Editing a nanobody against a bacterial AsnC family regulator

The target, an AsnC family transcriptional regulator: MIKIDETDLRILALLQKNGRITNRELSEELGLSPTPIFERVKKLEKSGIIAHYSAVLDASKLGKHLYAFAHISLKDHTKEKVAQFSADINEMEEVQECHYVTGDSDFILKILLSSMEDYRDFMMNKIFELQNIAKVESFLSLSVAKRNNFISLQSNEMKSLESRL

The starting nanobody: QVQLQESGGGLVQAGGSLRLSCTTSGFTADPYRDSWFRQAPGEEREFVGAIRWRYGTTDYADSVKGRFTISRDNAKNTFYLQMNSLKTEDTAVYYCARLIAPSFFSFERVWGQGTQVTVSS

Folding the sequences together gives this model.
Amino acid sequence: MIKIDETDLRILALLQKNGRITNRELSEELGLSPTPIFERVKKLEKSGIIAHYSAVLDASKLGKHLYAFAHISLKDHTKEKVAQFSADINEMEEVQECHYVTGDSDFILKILLSSMEDYRDFMMNKIFELQNIAKVESFLSLSVAKRNNFISLQSNEMKSLESRL
Amino acid sequence: QVQLQESGGGLVQAGGSLRLSCTTSGFTADPYRDSWFRQAPGEEREFVGAIRWRYGTTDYADSVKGRFTISRDNAKNTFYLQMNSLKTEDTAVYYCARLIAPSFFSFERVWGQGTQVTVSS
């Protein structure tokens, strides 16, 4: 278990806002020389706290105009069948997220597609090819009020986490 | 509520033929796909074949291709499974199922109760 200090948190915060920020730019922002910053970034990468780097794309400029949330009810809830459903969903590029949830449905999928017609085709031709699907209830995103992929890195939250150790 | 009822099951000798019917009743949004499944004792339910309502396109499991044919009669709200060249391995409870969309945002597979087909040597 790697220890994270205040400087590490500041590095993570800057990286979340700009994954292409250079060690020089980090050095300028943090008032530290480049060598300790390089070592800290490598530590954070090797630890897996920085999982990976990727570009964030504008889906609508790529013709992907529809976000949908599908609530899936399965027929058979045995551990093996739930695992099979998850494996099958992982093969579907249209599905961005798949959550095994509590409540009245078994899974919630976040799906990105071009249109409502493509969504209905996806349901009929891919989702319902899976034998274990009993029912799907769909909720279409009409607009996005907030989307924030950043994790809050306030030091008081991290101090509380450390004290529980 | 949509209800499905199978009929036409029974005992038949290997090499013989049998036609199963699935009659639908109750309020139905536009049906999308009608399917047949089967389940032998101690085994999981397996796909047999399906027909898409819009274009009549059919699709079958490899184990039954060339022997089984799905058709429909819209006037009678019934679809069929014609089973030819039956083998003892085809012995199972046969279920019909219908994929419906009760609303634009809801999708559901509705099942029948099943009908026994027994193929004797």
């Amino acid at each position: 278990m790697i220890k994270i200090d205040e400087t590490d948190l500041r590095i993570l915060a800057l990286l979340q806002k700009n994954g292409r920020i250079t060690n020089r730019e980090l050095s300028e922002e943090l008032g530290l020389s480049p060598t300790p910053i390089f070592e800290r970034v490598k530590k954070l990468e090797k630890s897996g706290i920085i999982a990976h780097y990727s570009a964030v794309l504008d889906a609508s400029k790529l013709g992907k105009h529809l976000y949908a949330f599908a609530h899936i009810s399965l027929k058979d809830h045995t551990k093996e069948k739930v695992a099979q459903f998850s494996a099958d969903i992982n093969e579907m590029e249209e599905v961005q997220e798949c959550h095994y949830v509590t409540g009245d449905s078994d899974f919630i999928l976040k799906i990105l597609l071009s249109s409502m017609e493509d969504y209905r085709d996806f349901m009929m031709n891919k989702i319902f090819e899976l034998q274990n699907i009993a029912k799907v209830e769909s909720f279409l995103s009409l607009s996005v009020a907030k989307r924030n992929n950043f994790i809050s890195l306030q030091s008081n939250e991290m101090k509380s986490l450390e004290s529980r150790l | 509520q949509v209800q499905l009822q199978e009929s036409g099951g029974g005992l038949v000798q290997a090499g013989g033929s049998l036609r199963l019917s699935c009659t639908t009743s109750g309020f139905t949004a536009d049906p999308y796909r009608d399917s047949w499944f089967r389940q032998a004792p101690g085994e999981e339910r397996e796909f047999v074949g399906a027909i898409r309502w819009r274009y009549g396109t059919t699709d079958y499991a490899d184990s039954v291709k060339g022997r089984f044919t799905i058709s429909r009669d819209n006037a009678k709200n019934t679809f069929y499974l014609q089973m030819n060249s039956l083998k003892t391995e085809d012995t199972a409870v046969y279920y019909c199922a219908r994929l419906i969309a009760p609303s634009f945002f809801s999708f559901e597979r509705v099942w029948g109760q099943g009908t026994q087909v027994t193929v004797s040597s």

The site spans the target's helical residues from Met116 to Glu129, a short loop, and strand residues from Ala134 to Leu140. The nanobody's CDR3 loop pairs with that strand and lays hydrophobic side chains against the helical surface, while CDR1 and CDR2 meet the target around Met124 and Asn125.

Every structure and binding outcome here comes from computational prediction, not measurement. Numbering is sequential along each chain, with no antibody scheme. Each mutant is compared with the baseline, the best design so far, and its edits are kept only if it does better.

What does Arg33→Ser do in CDR1?

Result: Predicted affinity decreases sharply. The arginine hydrogen-bonds to the backbone of target Met124 and forms a salt bridge with target Glu129. Serine is uncharged and probably too short to reach, though the mutant cannot be placed reliably on the target.

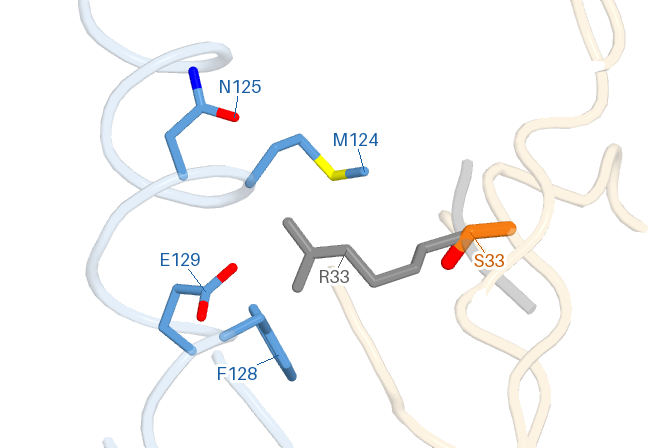
Arg33→Ser near target Met124 and Glu129, with the old side chain gray, the new one orange and target residues blue. These views use one predicted model apiece and draw its polar contacts as dashes; the text follows the consensus of the predictions, so the two can differ.

How does Leu99→Tyr fare in CDR3?

Result: The modelled interaction gets much weaker. Leucine rests against target Met124 and Phe128, and with tyrosine no dependable binding mode emerges. This greasy spot may lack room for a large ring with a polar tip.

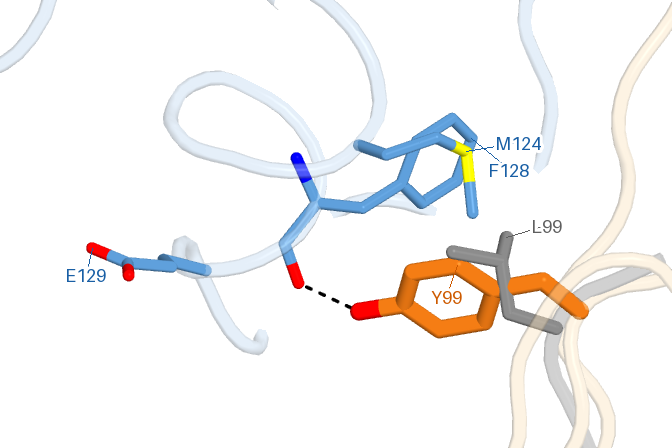
Leu99→Tyr beside target Met124, Phe128 and Glu129.

What about Arg33→Ala/Ser103→Gly, in CDR1 and CDR3?

Result: The pair is expected to hurt badly, and the mutant's position is uncertain. Alanine cannot make arginine's polar bonds, while binder Ser103 only grazes target Arg120. Given the earlier serine mutant, losing the arginine is the likelier cause, but neither edit is tested alone.

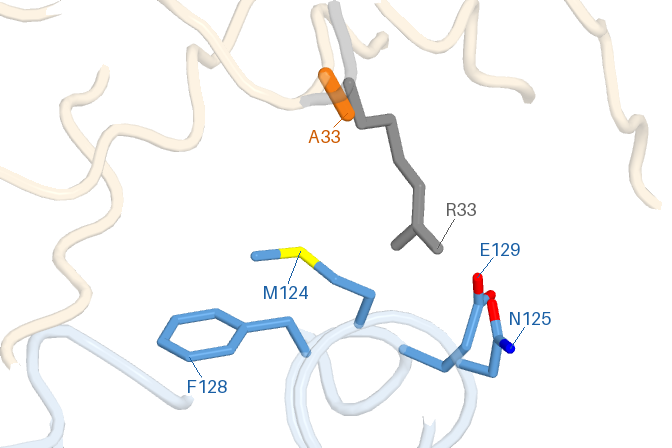
Arg33→Ala beside target Met124, Asn125 and Glu129.

What follows from Phe104→His/Phe105→Tyr in CDR3?

Result: Predicted affinity decreases. Binder Phe104 lies against target Met116 and Arg120, and Phe105 against target Met116, Ser138 and Leu140. More polar rings may suit this largely oily surface less well, but the mutant has no trustworthy placement and the edits cannot be separated.

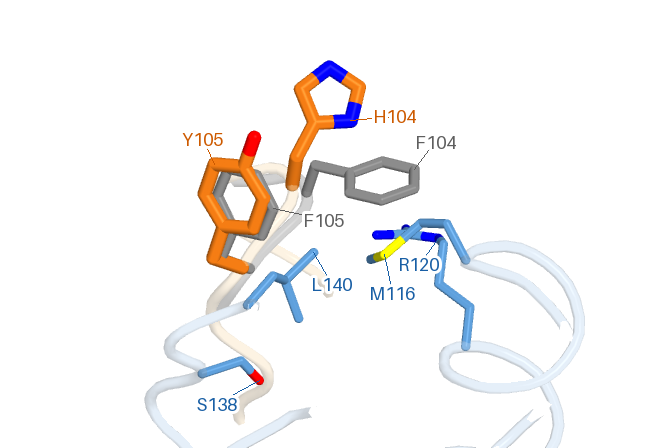
Phe104→His/Phe105→Tyr with target Met116, Arg120, Ser138 and Leu140.

What happens with Arg109→Lys in CDR3?

Result: The modelled interaction gets far weaker, leaving no clear binding mode. Arginine lies on target Phe128 and hydrogen-bonds to the target backbone at Phe128, Leu130 and Gln131. Lysine keeps the charge, so what seems to matter is arginine's flat, branched tip, which can reach several carbonyls at once.

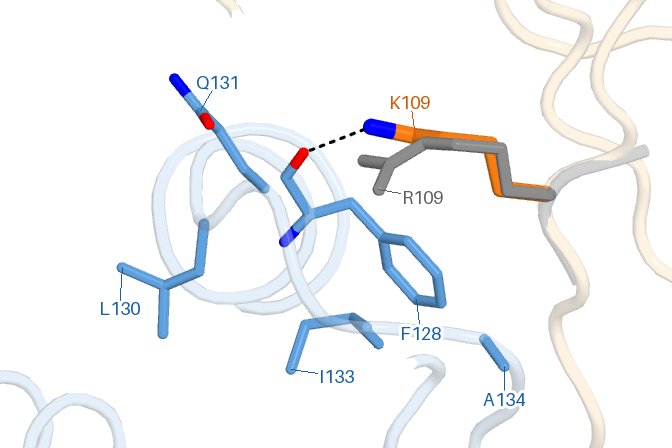
Arg109→Lys with target Phe128, Leu130, Gln131 and Ala134.

How does Phe107→Tyr in CDR3 compare?

Result: This edit is expected to hurt. Tyrosine keeps the backbone pairing with target Val136 and still touches Met123 and Phe128, but loses phenylalanine's contacts with target Arg120 and Met124. The added hydroxyl may sit poorly in such hydrophobic surroundings.

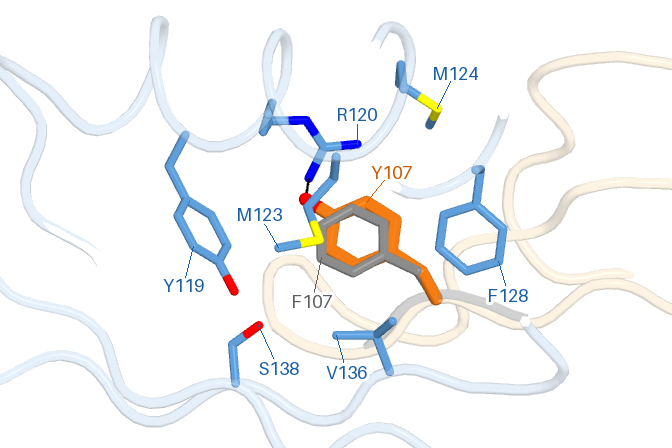
Phe107→Tyr among target Met123, Met124, Phe128 and Val136.

What does Arg52→Tyr do in CDR2?

Result: Predicted affinity increases, and this mutant becomes the baseline. The hydrogen bond to target Asn125 disappears and tyrosine finds no lasting partner, so local contacts do not explain the gain. The benefit may be indirect, since binder Phe104 and Phe105 now both touch target Tyr119.

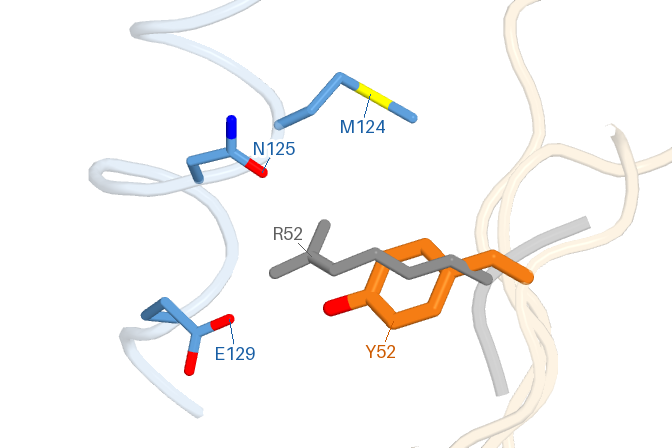
Arg52→Tyr near target Met124, Asn125 and Glu129.

How does this baseline respond to Arg109→Tyr?

Result: Predicted affinity decreases steeply, and the complex can no longer be modelled with confidence. A ring could in principle lie on target Phe128, but a hydroxyl probably cannot replace arginine's hydrogen bonds to the neighboring backbone.

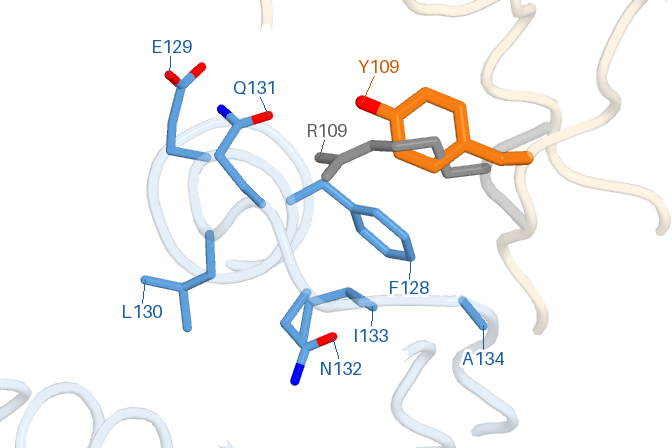
Arg109→Tyr beside target residues Phe128 through Ala134.

What about Phe105→Lys in CDR3?

Result: The modelled interaction gets weaker. Lysine keeps the backbone pairing with target Ser138 but gives up the ring's contacts with target Met116, Tyr119 and Leu140. Binder Phe104 also trades target Tyr119 and Arg120 for Leu140. A charged chain appears to be a poor cover for this hydrophobic patch.

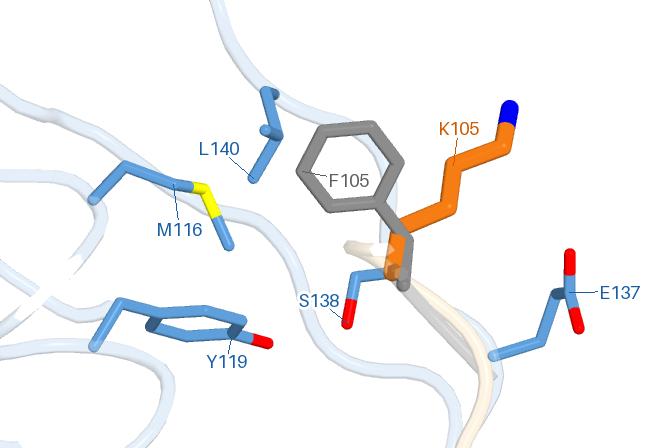
Phe105→Lys with target Met116, Tyr119, Ser138 and Leu140.

What comes of Ala29→Gly/Phe107→Trp, in CDR1 and CDR3?

Result: The pair is expected to help, and both edits join the baseline. Binder position 29 has no stable contact before or after. Tryptophan keeps target Met123, Met124, Phe128 and Val136 while letting go of Tyr119 and Arg120.

Elsewhere, binder Tyr52 reaches target Met124 and Arg109 bonds to the backbone of target Ile133, while binder Phe104 leaves target Met116 and Tyr119. The broad indole ring plausibly suits this hydrophobic surface, but glycine's flexibility could also contribute, so neither edit gets sole credit.

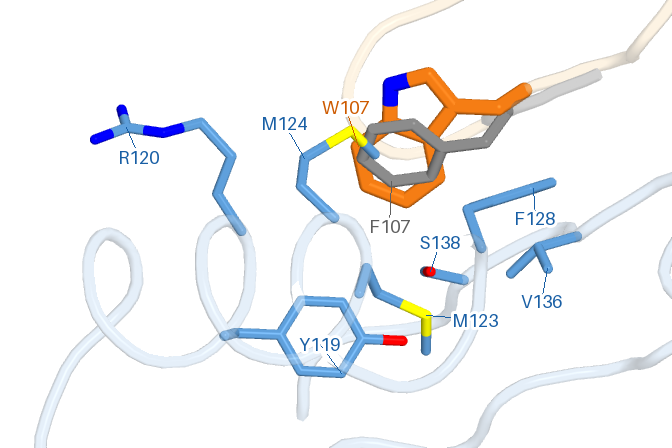
Phe107→Trp among target Met123, Met124, Phe128 and Val136.

How does Leu99→Ile fare in CDR3?

Result: Predicted affinity decreases. Isoleucine still touches target Met124 and Phe128, but binder Tyr52 loses target Met124 and Phe105 loses target Tyr119. Branching closer to the backbone may disturb the surrounding fit, even with size and hydrophobicity preserved.

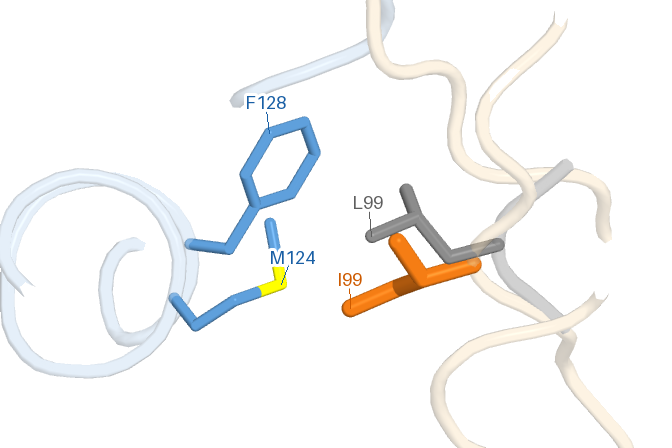
Leu99→Ile against target Met124 and Phe128.

What does Tyr32→Trp do in CDR1?

Result: The modelled interaction gets weaker. The larger ring keeps target Met124 and adds Arg120, and binder Arg33 forms a salt bridge with target Glu129. However, binder Trp107 loses target Met124 and Phe105 loses target Tyr119, suggesting that the new contacts come at the expense of CDR3's fit.

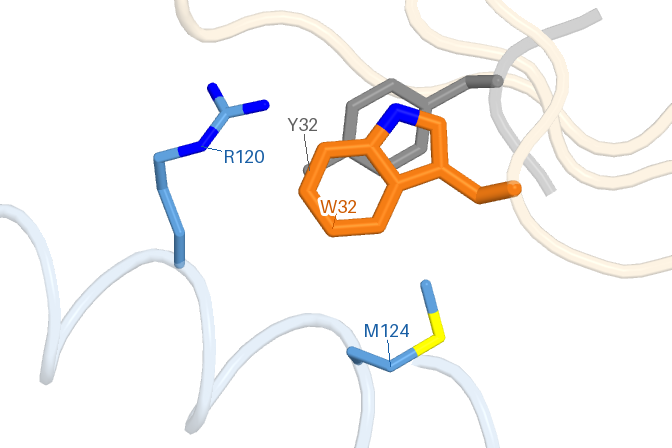
Tyr32→Trp beside target Arg120 and Met124.

What does Arg109→Tyr do with Gly29 and Trp107 in the binder?

Result: It is again expected to hurt greatly, with no reliable placement. In this baseline, arginine bonds to the target backbone at Phe128, Leu130 and Ile133. The intervening edits apparently leave those bonds no easier to replace.

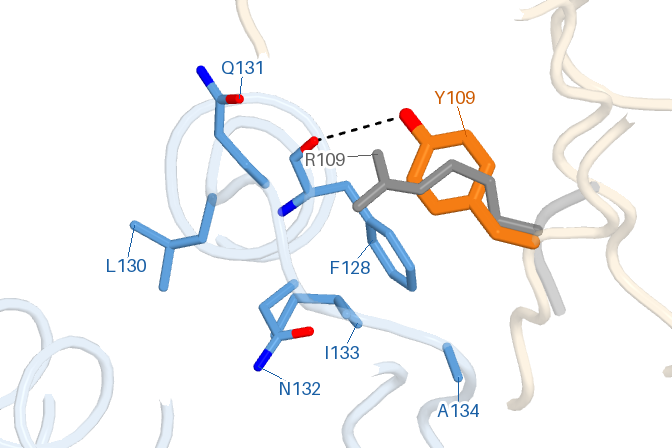
Arg109→Tyr with target Phe128, Leu130, Ile133 and Ala134.

What happens with Pro102→Leu in CDR3?

Result: The modelled interaction gets stronger, making this mutant the baseline. Proline has no persistent contact, whereas leucine leans on target Lys135, whose long hydrocarbon stem can accommodate a nonpolar neighbor. Binder Ser106 gains contact with target Glu137 and a hydrogen bond to the Ser138 backbone.

In exchange, binder Phe105 loses its backbone pairing with target Ser138, and Trp107 its packing against target Val136. Removing the rigid proline may let the loop settle differently along the strand.

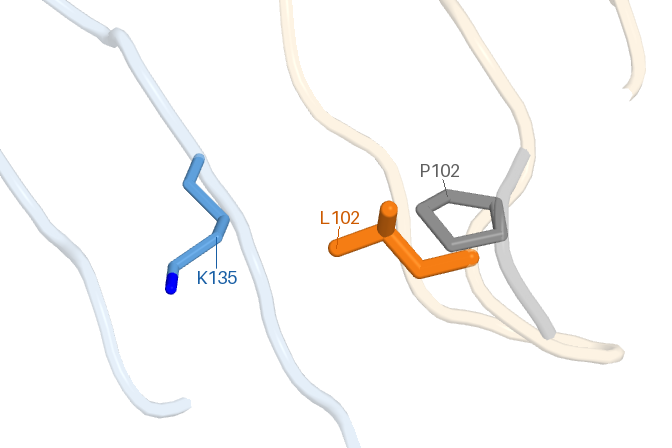
Pro102→Leu beside target Lys135.

How about Tyr32→Arg in CDR1?

Result: Predicted affinity decreases. Arginine preserves the contact with target Met124 but brings a positive charge close to target Arg120. Repulsion is a likely cause, and binder Arg33 also stops packing against Met124, although it gains a salt bridge with target Glu129.

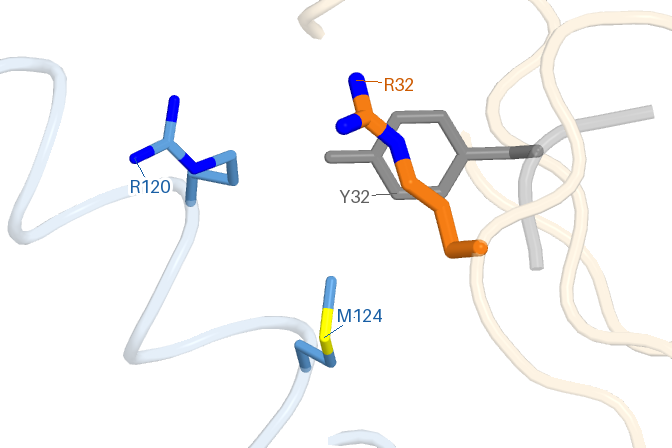
Tyr32→Arg beside target Arg120 and Met124.

What follows from Leu99→Ile/Phe105→Ser in CDR3?

Result: The modelled interaction gets much weaker. Isoleucine retains target Met124 and Phe128. Serine hydrogen-bonds to target Ser138 but lacks the ring's contacts with target Met116, Tyr119 and Leu140. Isoleucine alone fared worse on an earlier baseline, and losing the ring probably adds to the cost.

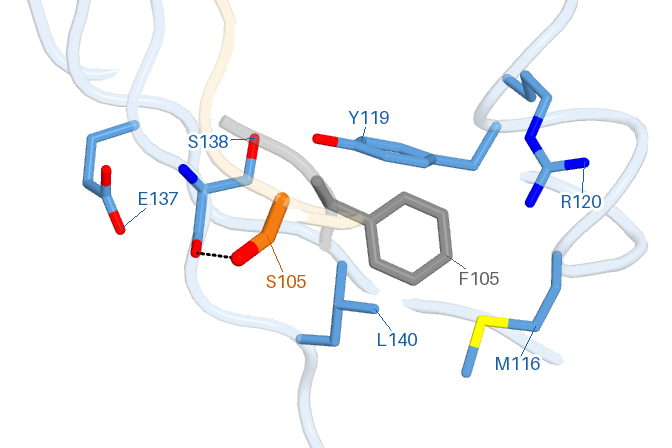
Phe105→Ser with target Met116, Tyr119, Ser138 and Leu140.

What comes of Arg33→Ser/Tyr52→Arg, in CDR1 and CDR2?

Result: Predicted affinity decreases greatly, and the mutant's binding mode is unresolved. Both baseline side chains lie against target Met124, with Arg33 also bonding to its backbone. One edit repeats an earlier loss and the other reverses a gain, so both may contribute.

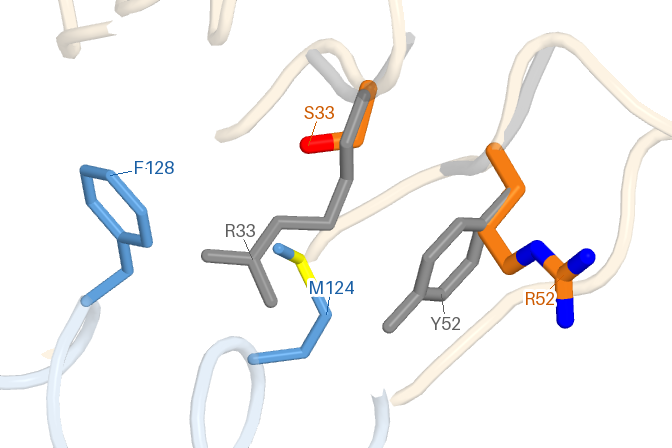
Arg33→Ser/Tyr52→Arg near target Met124 and Phe128, with the mutant overlaid on the earlier design's pose.

The best design overall carries Ala29→Gly/Arg52→Tyr/Pro102→Leu/Phe107→Trp. Its modelled interaction is much stronger than the starting nanobody's, and its interface is predicted with confidence.

Its sequence: QVQLQESGGGLVQAGGSLRLSCTTSGFTGDPYRDSWFRQAPGEEREFVGAIYWRYGTTDYADSVKGRFTISRDNAKNTFYLQMNSLKTEDTAVYYCARLIALSFFSWERVWGQGTQVTVSS

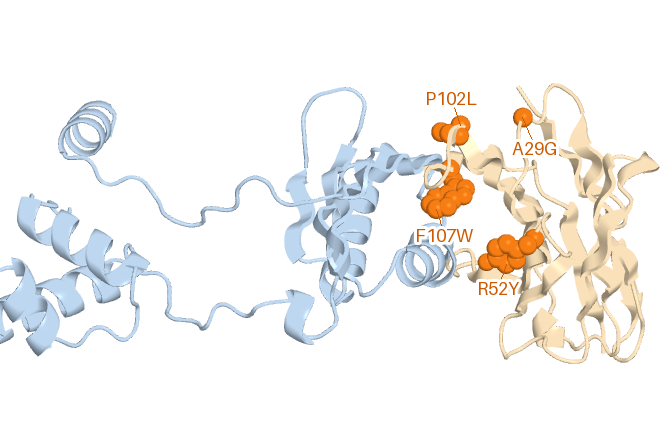
The whole final complex, with the target pale blue, the binder pale orange and side chains that differ from the start as orange spheres.

For this target, the predictions favor a CDR3 that pairs with the strand at target Ala134 and Val136 while covering the adjacent hydrophobic surface. That means leucine at binder position 99, against target Met124 and Phe128, and phenylalanine at 105, over target Met116, Tyr119 and Leu140. Binder position 107 suits a large hydrophobic ring, with tryptophan tested only alongside Gly29, and 102 does better with leucine than proline.

They also favor arginines at binder positions 33 and 109, both bonding to the target backbone, and tyrosines at 32 and 52 around target Met124. The changes to avoid in the binder are shortening Arg33, replacing Arg109 even with lysine, making the CDR3 phenylalanine positions markedly polar, reshaping Leu99, and adding bulk or positive charge at position 32, next to target Arg120.